Side-chain swaps in a minibinder against a Porphyromonas DUF4248 protein

A tyrosine in a loop between helices, offering both an aromatic face and a hydrogen-bonding hydroxyl, stands out on this site of a DUF4248 domain-containing protein from Porphyromonas. Every structure and every rise or fall in binding below is computed, and none has been checked by experiment.

Target sequence, possibly one domain of the protein: MLSTSDLRLLEEIKSWEPLKGDLSGIVPVKQVALQYYPDYHPQSASRALRMSIKSYPLLSHALSLVGWTSPKRNFTPRQTAVLAHYLGTP

Starting binder, 63 residues: SREEKYEFHKKHGAKVYKRMMKNNPGEFTEEQFEKFIEQMVEQDERDEEEAKKKKKKKKKKKN

The two are predicted to dock like this:
């Protein structure tokens, strides 16, 4: 059962803007990671983004509320909206 | 070299960590950033070792 604060956060997330352009829609984690870490090899970029998420409890928690967990290979638009809120747009 | 890998991740990882710190003041420390750099360097060294093993294995099979 979700806490009151979790329900409030979920409501706020509804208004956050997802990533646009090439990153719109359902998008691979590796593709998003390359935009945040453009000088990295794709696998290293993905590892760096996943490490950034893991090291940021507010981001990790918000992503989990909208259905993203570490093994997943793709982001939905709701999930990219969460990334943009906490990490900024790439 | 290890020093070159360290400086690479320090330089390019800083862009994302600066955004994280800007958007969430007080949430991130230089210690967390240093740990990120060290982990990425260690992963690069491991990837290079594995690439050398695969290159040797491939060459051996072709010969």
């Amino acid at each position: 059962m979700l806490s009151t604060s979790d329900l409030r956060l979920l409501e706020e997330i509804k208004s956050w803007e997802p990533l646009k352009g090439d990153l719109s829609g359902i998008v691979p984690v590796k593709q998003v990671a390359l935009q945040y870490y453009p000088d990295y090899h794709p696998q290293s970029a993905s590892r760096a983004l996943r490490m950034s998420i893991k090291s940021y409890p507010l981001l990790s928690h918000a992503l989990s509320l909208v259905g993203w967990t570490s093994p997943k290979r793709n982001f939905t638009p709701r999930q990219t909206a969460v990334l943009a809120h906490y990490l900024g747009t790439p | 070299s290890r020093e070159e890998k360290y400086e690479f991740h320090k330089k390019h990882g800083a862009k994302v960590y600066k955004r994280m710190m800007k958007n969430n003041p007080g949430e991130f420390t230089e210690e967390q950033f240093e740990k990120f750099i060290e982990q990425m360097v260690e992963q690069d060294e491991r990837d290079e070792e594995e690439a050398k093993k695969k290159k040797k294995k491939k060459k051996k099979k072709k010969n």

Each variant carries swaps in the binder and is compared with the parent sequence, the best design so far. The starting binder has no reliable pose on the target, so its contacts are unknown.

What happens with G13M/V16H, which enlarges two side chains in the binder's first helix?

Result: Computed binding goes down. The pose stays uncertain, and the effects of the two swaps cannot be separated.

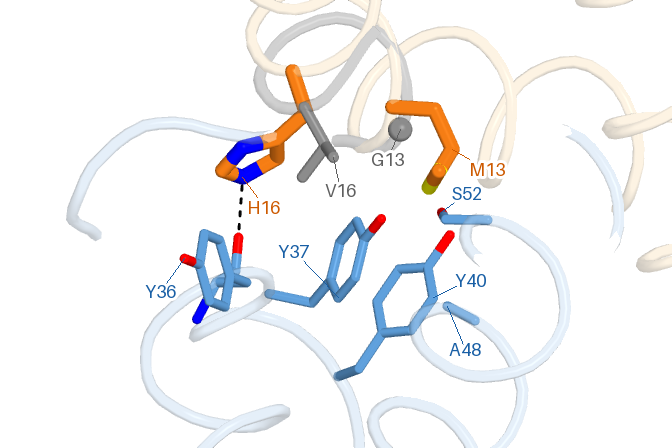
G13M/V16H, with old side chains gray, new ones orange, and target Tyr36, Tyr37, Tyr40, Ala48 and Ser52 blue. Each close-up shows one of several predicted models, with close polar atoms joined by dashes; a bond that most other predictions lack is treated as absent in the text.

What does N63Q do, lengthening the amide side chain at the binder's C terminus?

Result: Computed binding is about level, and the parent sequence stays. Gln63 makes no lasting contact with the target, which probably explains the indifference.

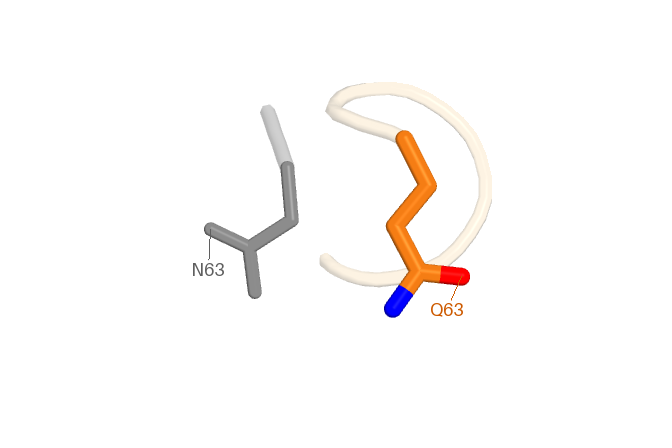
N63Q, with the old binder laid onto the new pose and no target residue near enough to draw.

How does Q43E fare, turning an amide in the binder's second helix into an acid?

Result: There is little change in computed binding, so the swap is not kept. Glu43 lies against target Arg47 and forms a salt bridge, but exposed charge pairs may gain little over contact with water.

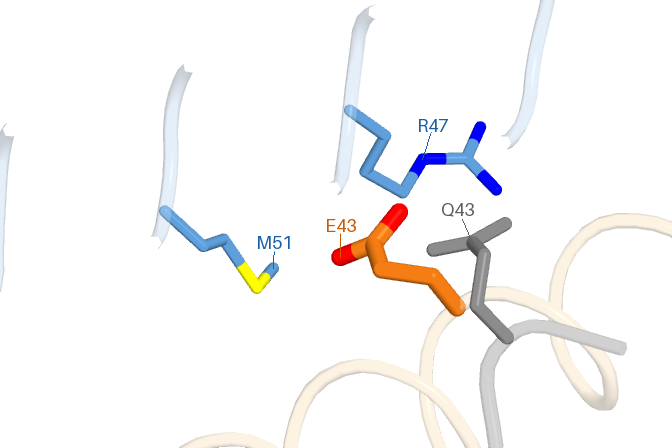
Q43E beside target Arg47 and Met51.

What follows from F36Y, which adds a hydroxyl to a ring in the second helix?

Result: Computed binding drops. With no dependable pose, contacts cannot explain why, though a hydroxyl can be costly in nonpolar surroundings.

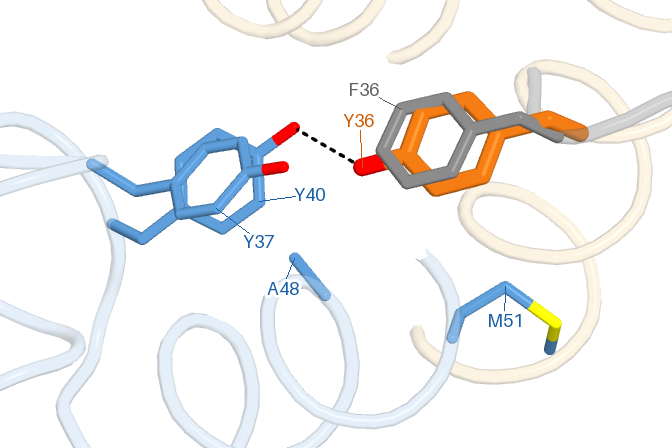
F36Y among target Tyr37, Tyr40, Ala48 and Met51.

And H9Q, which trades an imidazole in the first helix for a flexible amide?

Result: This variant lowers computed binding. Its placement is unresolved, leaving the cause open.

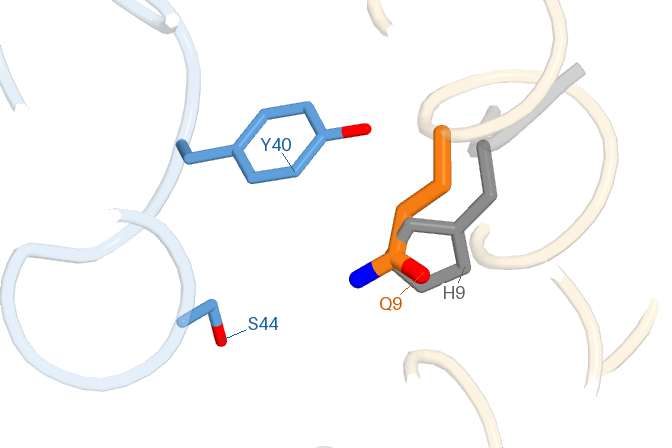
H9Q near target Tyr40 and Ser44.

What comes of N24S, which shortens a polar side chain in the loop between the binder's helices?

Result: Computed binding goes up sharply, and this becomes the parent sequence. The binder now takes a definite pose, with Ser24 resting against target Tyr56 and hydrogen bonding to it. The small hydroxyl side chain may let the loop settle close to the ring, helping to position both helices.

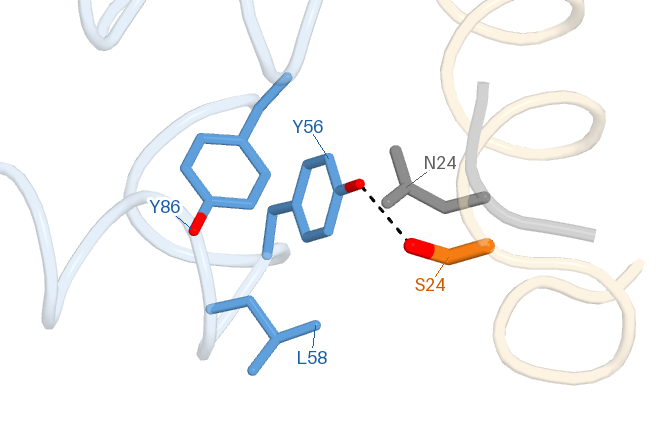
N24S with target Tyr56, Leu58 and Tyr86.

Binder Val16, in the first helix, sits against target Tyr36 and Tyr37. What does V16L do?

Result: Computed binding goes down. Leu16 meets the same rings. Elsewhere, binder Arg19 gains a hydrogen bond to the backbone of target Leu87 and binder Phe36 reaches target Tyr37, while binder Asn23 loses its bond to the backbone of target Tyr86. The extra bulk may nudge the helix out of position.

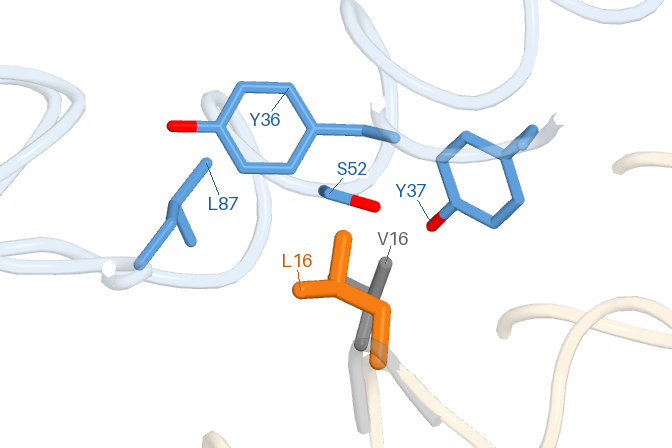
V16L with target Tyr36, Tyr37, Ser52 and Leu87.

Binder Met40, in the second helix, nestles among target Tyr40, Ser44, Arg47, Ala48 and Met51. How does M40R fare?

Result: Computed binding falls steeply, and the pose becomes uncertain. The likely trouble is a positive charge forced into a partly nonpolar hollow beside the target's own arginine.

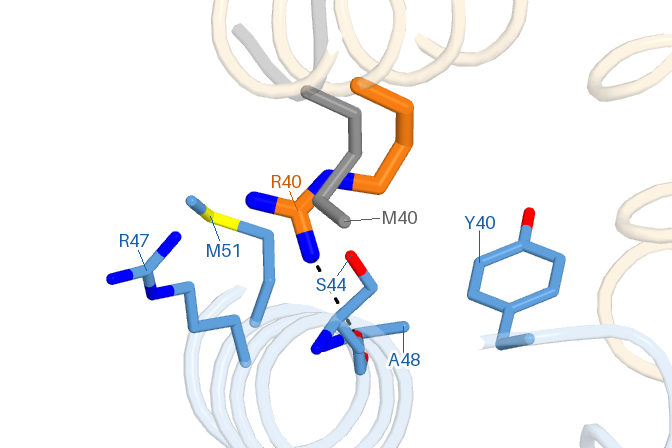
M40R amid target Tyr40, Ser44, Arg47, Ala48 and Met51.

Binder Phe8, in the first helix, leans on target Tyr40. What is the effect of F8Y?

Result: Computed binding goes far down. Tyr8 keeps that contact, touches target His41 and hydrogen bonds to its backbone. Binder Glu27 reaches target Leu58, while binder Met40 leaves target Ser44. These changes do not readily explain so large a loss, and they show that an added hydrogen bond guarantees nothing.

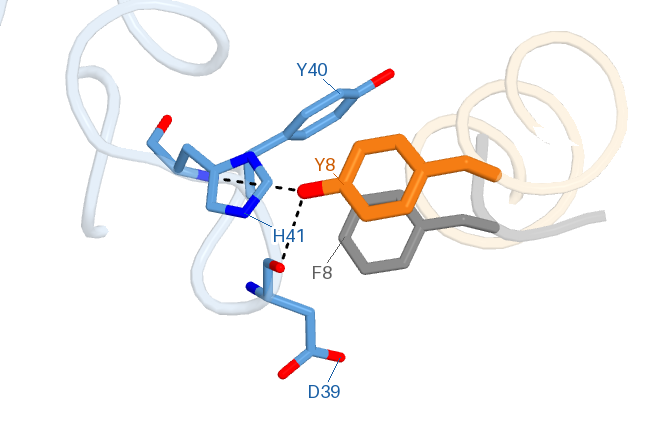
F8Y beside target Asp39, Tyr40 and His41.

Binder Asp47, in the second helix, forms a salt bridge with target Arg47. What happens with D47W?

Result: The swap brings computed binding down. Trp47 only grazes target Gln43 and Arg47, so a charge pair is apparently given up for a ring with little to cover.

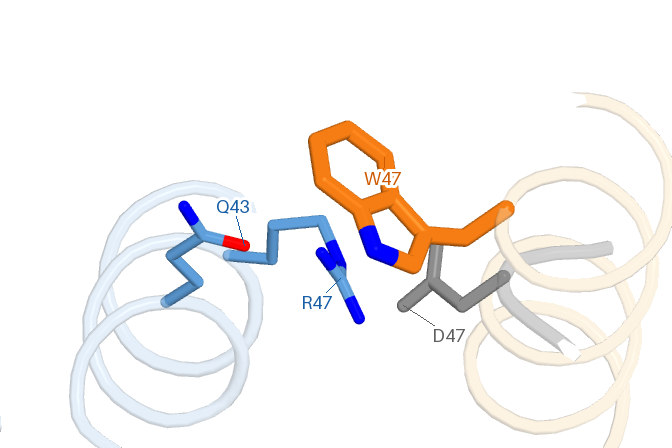
D47W near target Gln43 and Arg47.

Binder Phe8 touches target Tyr40, and binder Phe36 covers target Ala48 and Met51. What does F8S/F36Y do?

Result: A large drop in computed binding follows, with no reliable pose. Serine removes an aromatic contact, and tyrosine brings a hydroxyl to a nonpolar patch. F36Y was unfavorable alone in the starting binder, but its share here is unknown.

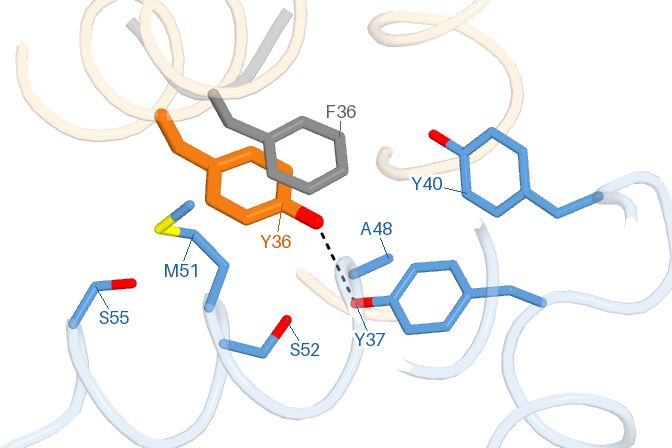
The F36Y swap with target Tyr37, Tyr40, Ala48 and Met51.

Binder Asn23, ending the first helix, hydrogen bonds to the backbone of target Tyr86. How does F8Y/N23I fare, which also alters the ring against target Tyr40?

Result: Computed binding plunges, and the binder cannot be placed with confidence. Isoleucine has no side-chain hydrogen bond to offer, but F8Y alone already causes a large fall, so little can be concluded about N23I.

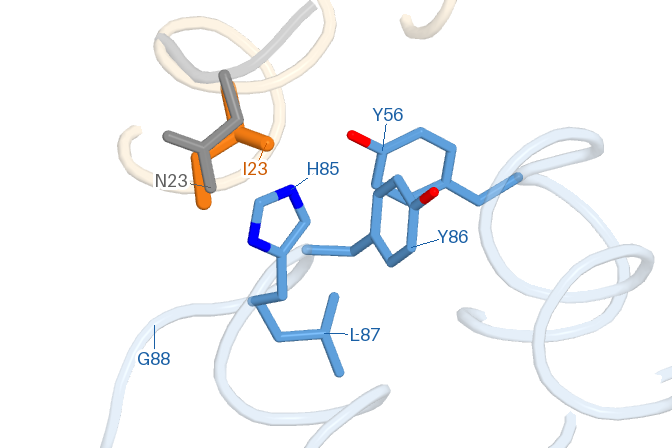
N23I, with the variant laid onto the earlier pose, near target His85, Tyr86 and Leu87.

Binder Gly13, in the first helix, only brushes target Tyr37 and Tyr40. What comes of adding a methyl with G13A?

Result: Computed binding goes down, although Ala13 now contacts target Tyr37. Alanine usually suits a helix better, but glycine may allow a closer approach to the rings. The earlier variant containing G13M fits this reading.

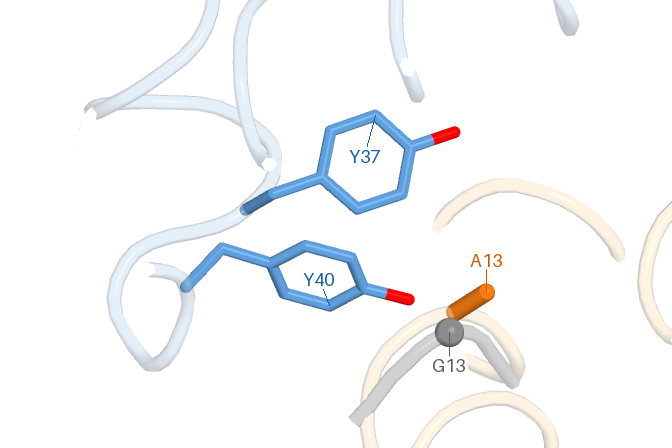
G13A facing target Tyr37 and Tyr40.

Binder Asn23 bonds to the backbone of target Tyr86, and binder Gln43 lies along target Arg47. What does N23K/Q43M do?

Result: Computed binding goes up, and both swaps join N24S in the parent sequence. Lys23 hydrogen bonds to the backbone of target His85 and lies against His85 and Tyr86. Met43 touches target Arg47 and Met51. Both offer more nonpolar surface, which plausibly helps, but neither can be credited alone.

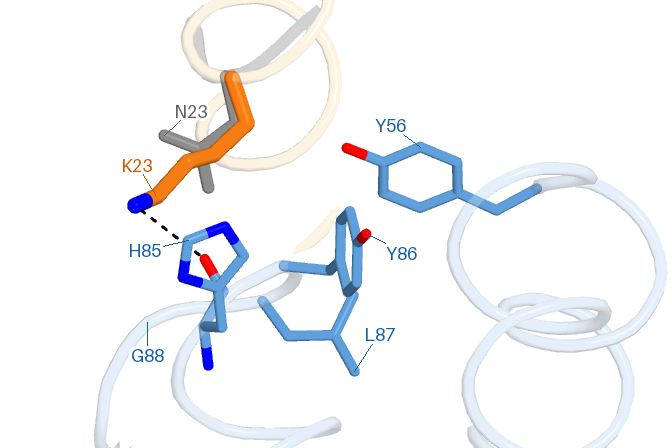
The N23K swap with target Tyr56, His85, Tyr86 and Leu87.

Binder His12, in the first helix, touches target Asp39 and Tyr40 and hydrogen bonds to the aspartate, while binder Phe28, in the loop, meets target Tyr56. What follows from H12Y/F28L?

Result: Computed binding sinks a long way. Both new residues keep their neighbors, and binder Met20 gains contact with target Ser52, but the hydrogen bond to target Asp39 disappears. That loss is a plausible cause, though Leu28 may contribute.

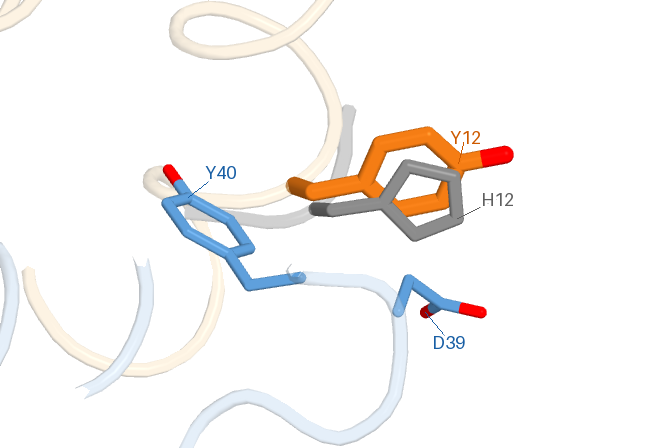
The H12Y swap beside target Asp39 and Tyr40.

Binder Phe28 rests against target Tyr56. How does the smaller side chain of F28V fare?

Result: Computed binding rises, and F28V enters the parent sequence. Val28 still touches target Tyr56, now joined by binder Glu27. Binder Tyr17 gains contact with target Ser52 and a hydrogen bond to target Ser55. Less bulk probably lets these neighbors draw closer.

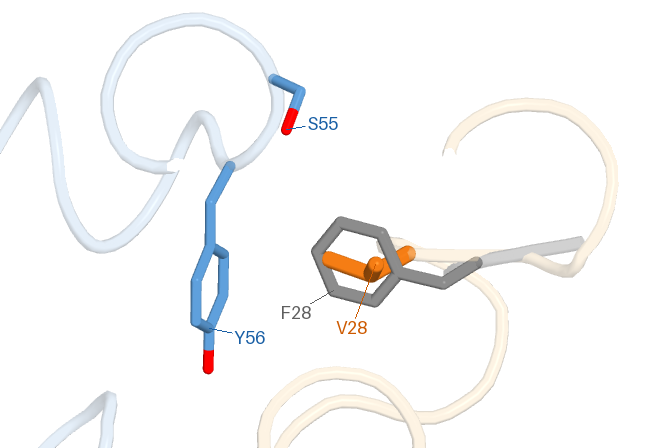
F28V next to target Ser55 and Tyr56.

Binder Val16 contacts target Tyr36 and Tyr37, while binder Tyr17 touches target Ser52 and bonds to Ser55. What happens with V16R/Y17M?

Result: Computed binding goes down heavily. Arg16 bonds to the backbone of target Tyr36 and meets Tyr37 and Pro38, while Met17 scarcely reaches the target. Binder Met20 and Met21 gain contacts, but binder His12 leaves target Tyr40, and binder Arg19 loses its bonds to the backbone of target Leu87 and Thr89. As with V16L, bulk may displace the helix, though losing the Tyr17 hydroxyl could also matter.

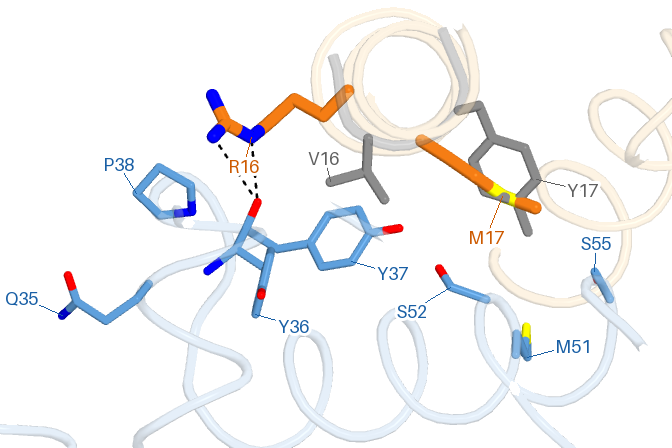
V16R/Y17M with target Tyr36, Tyr37, Pro38, Ser52 and Ser55.

The best design is N23K/N24S/F28V/Q43M, with a confidently modelled interface and computed binding far above the start.

Its sequence: SREEKYEFHKKHGAKVYKRMMKKSPGEVTEEQFEKFIEQMVEMDERDEEEAKKKKKKKKKKKN

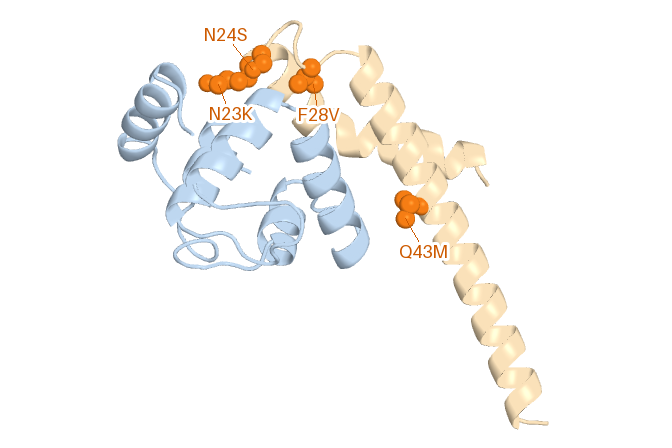
The final complex, with the target pale blue, the binder pale orange and the changed side chains as orange spheres.

What does this target want from a binder? Around target Tyr56, the predictions favor compact loop residues: a hydrogen-bonding serine at binder position 24 and a valine at 28. They also favor Lys23 and Met43 as a pair, reaching the backbone of target His85 and the side chain of target Arg47 respectively.

Along the target stretch from Tyr36 to Tyr40, the predictions favor a close-fitting first helix, with phenylalanine at 8, hydrogen-bonding histidines at 9 and probably 12, glycine at 13 and valine at 16. Binder Tyr17 and Arg19 add modelled hydrogen bonds further along. In the second helix, they favor nonpolar Phe36 and Met40 over target Ala48 and Met51, and an acid at 47 facing target Arg47. They disfavor extra bulk at binder positions 13 and 16, hydroxyls on the rings at 8 and 36, a positive charge at 40, and a large aromatic in place of the salt bridge at 47.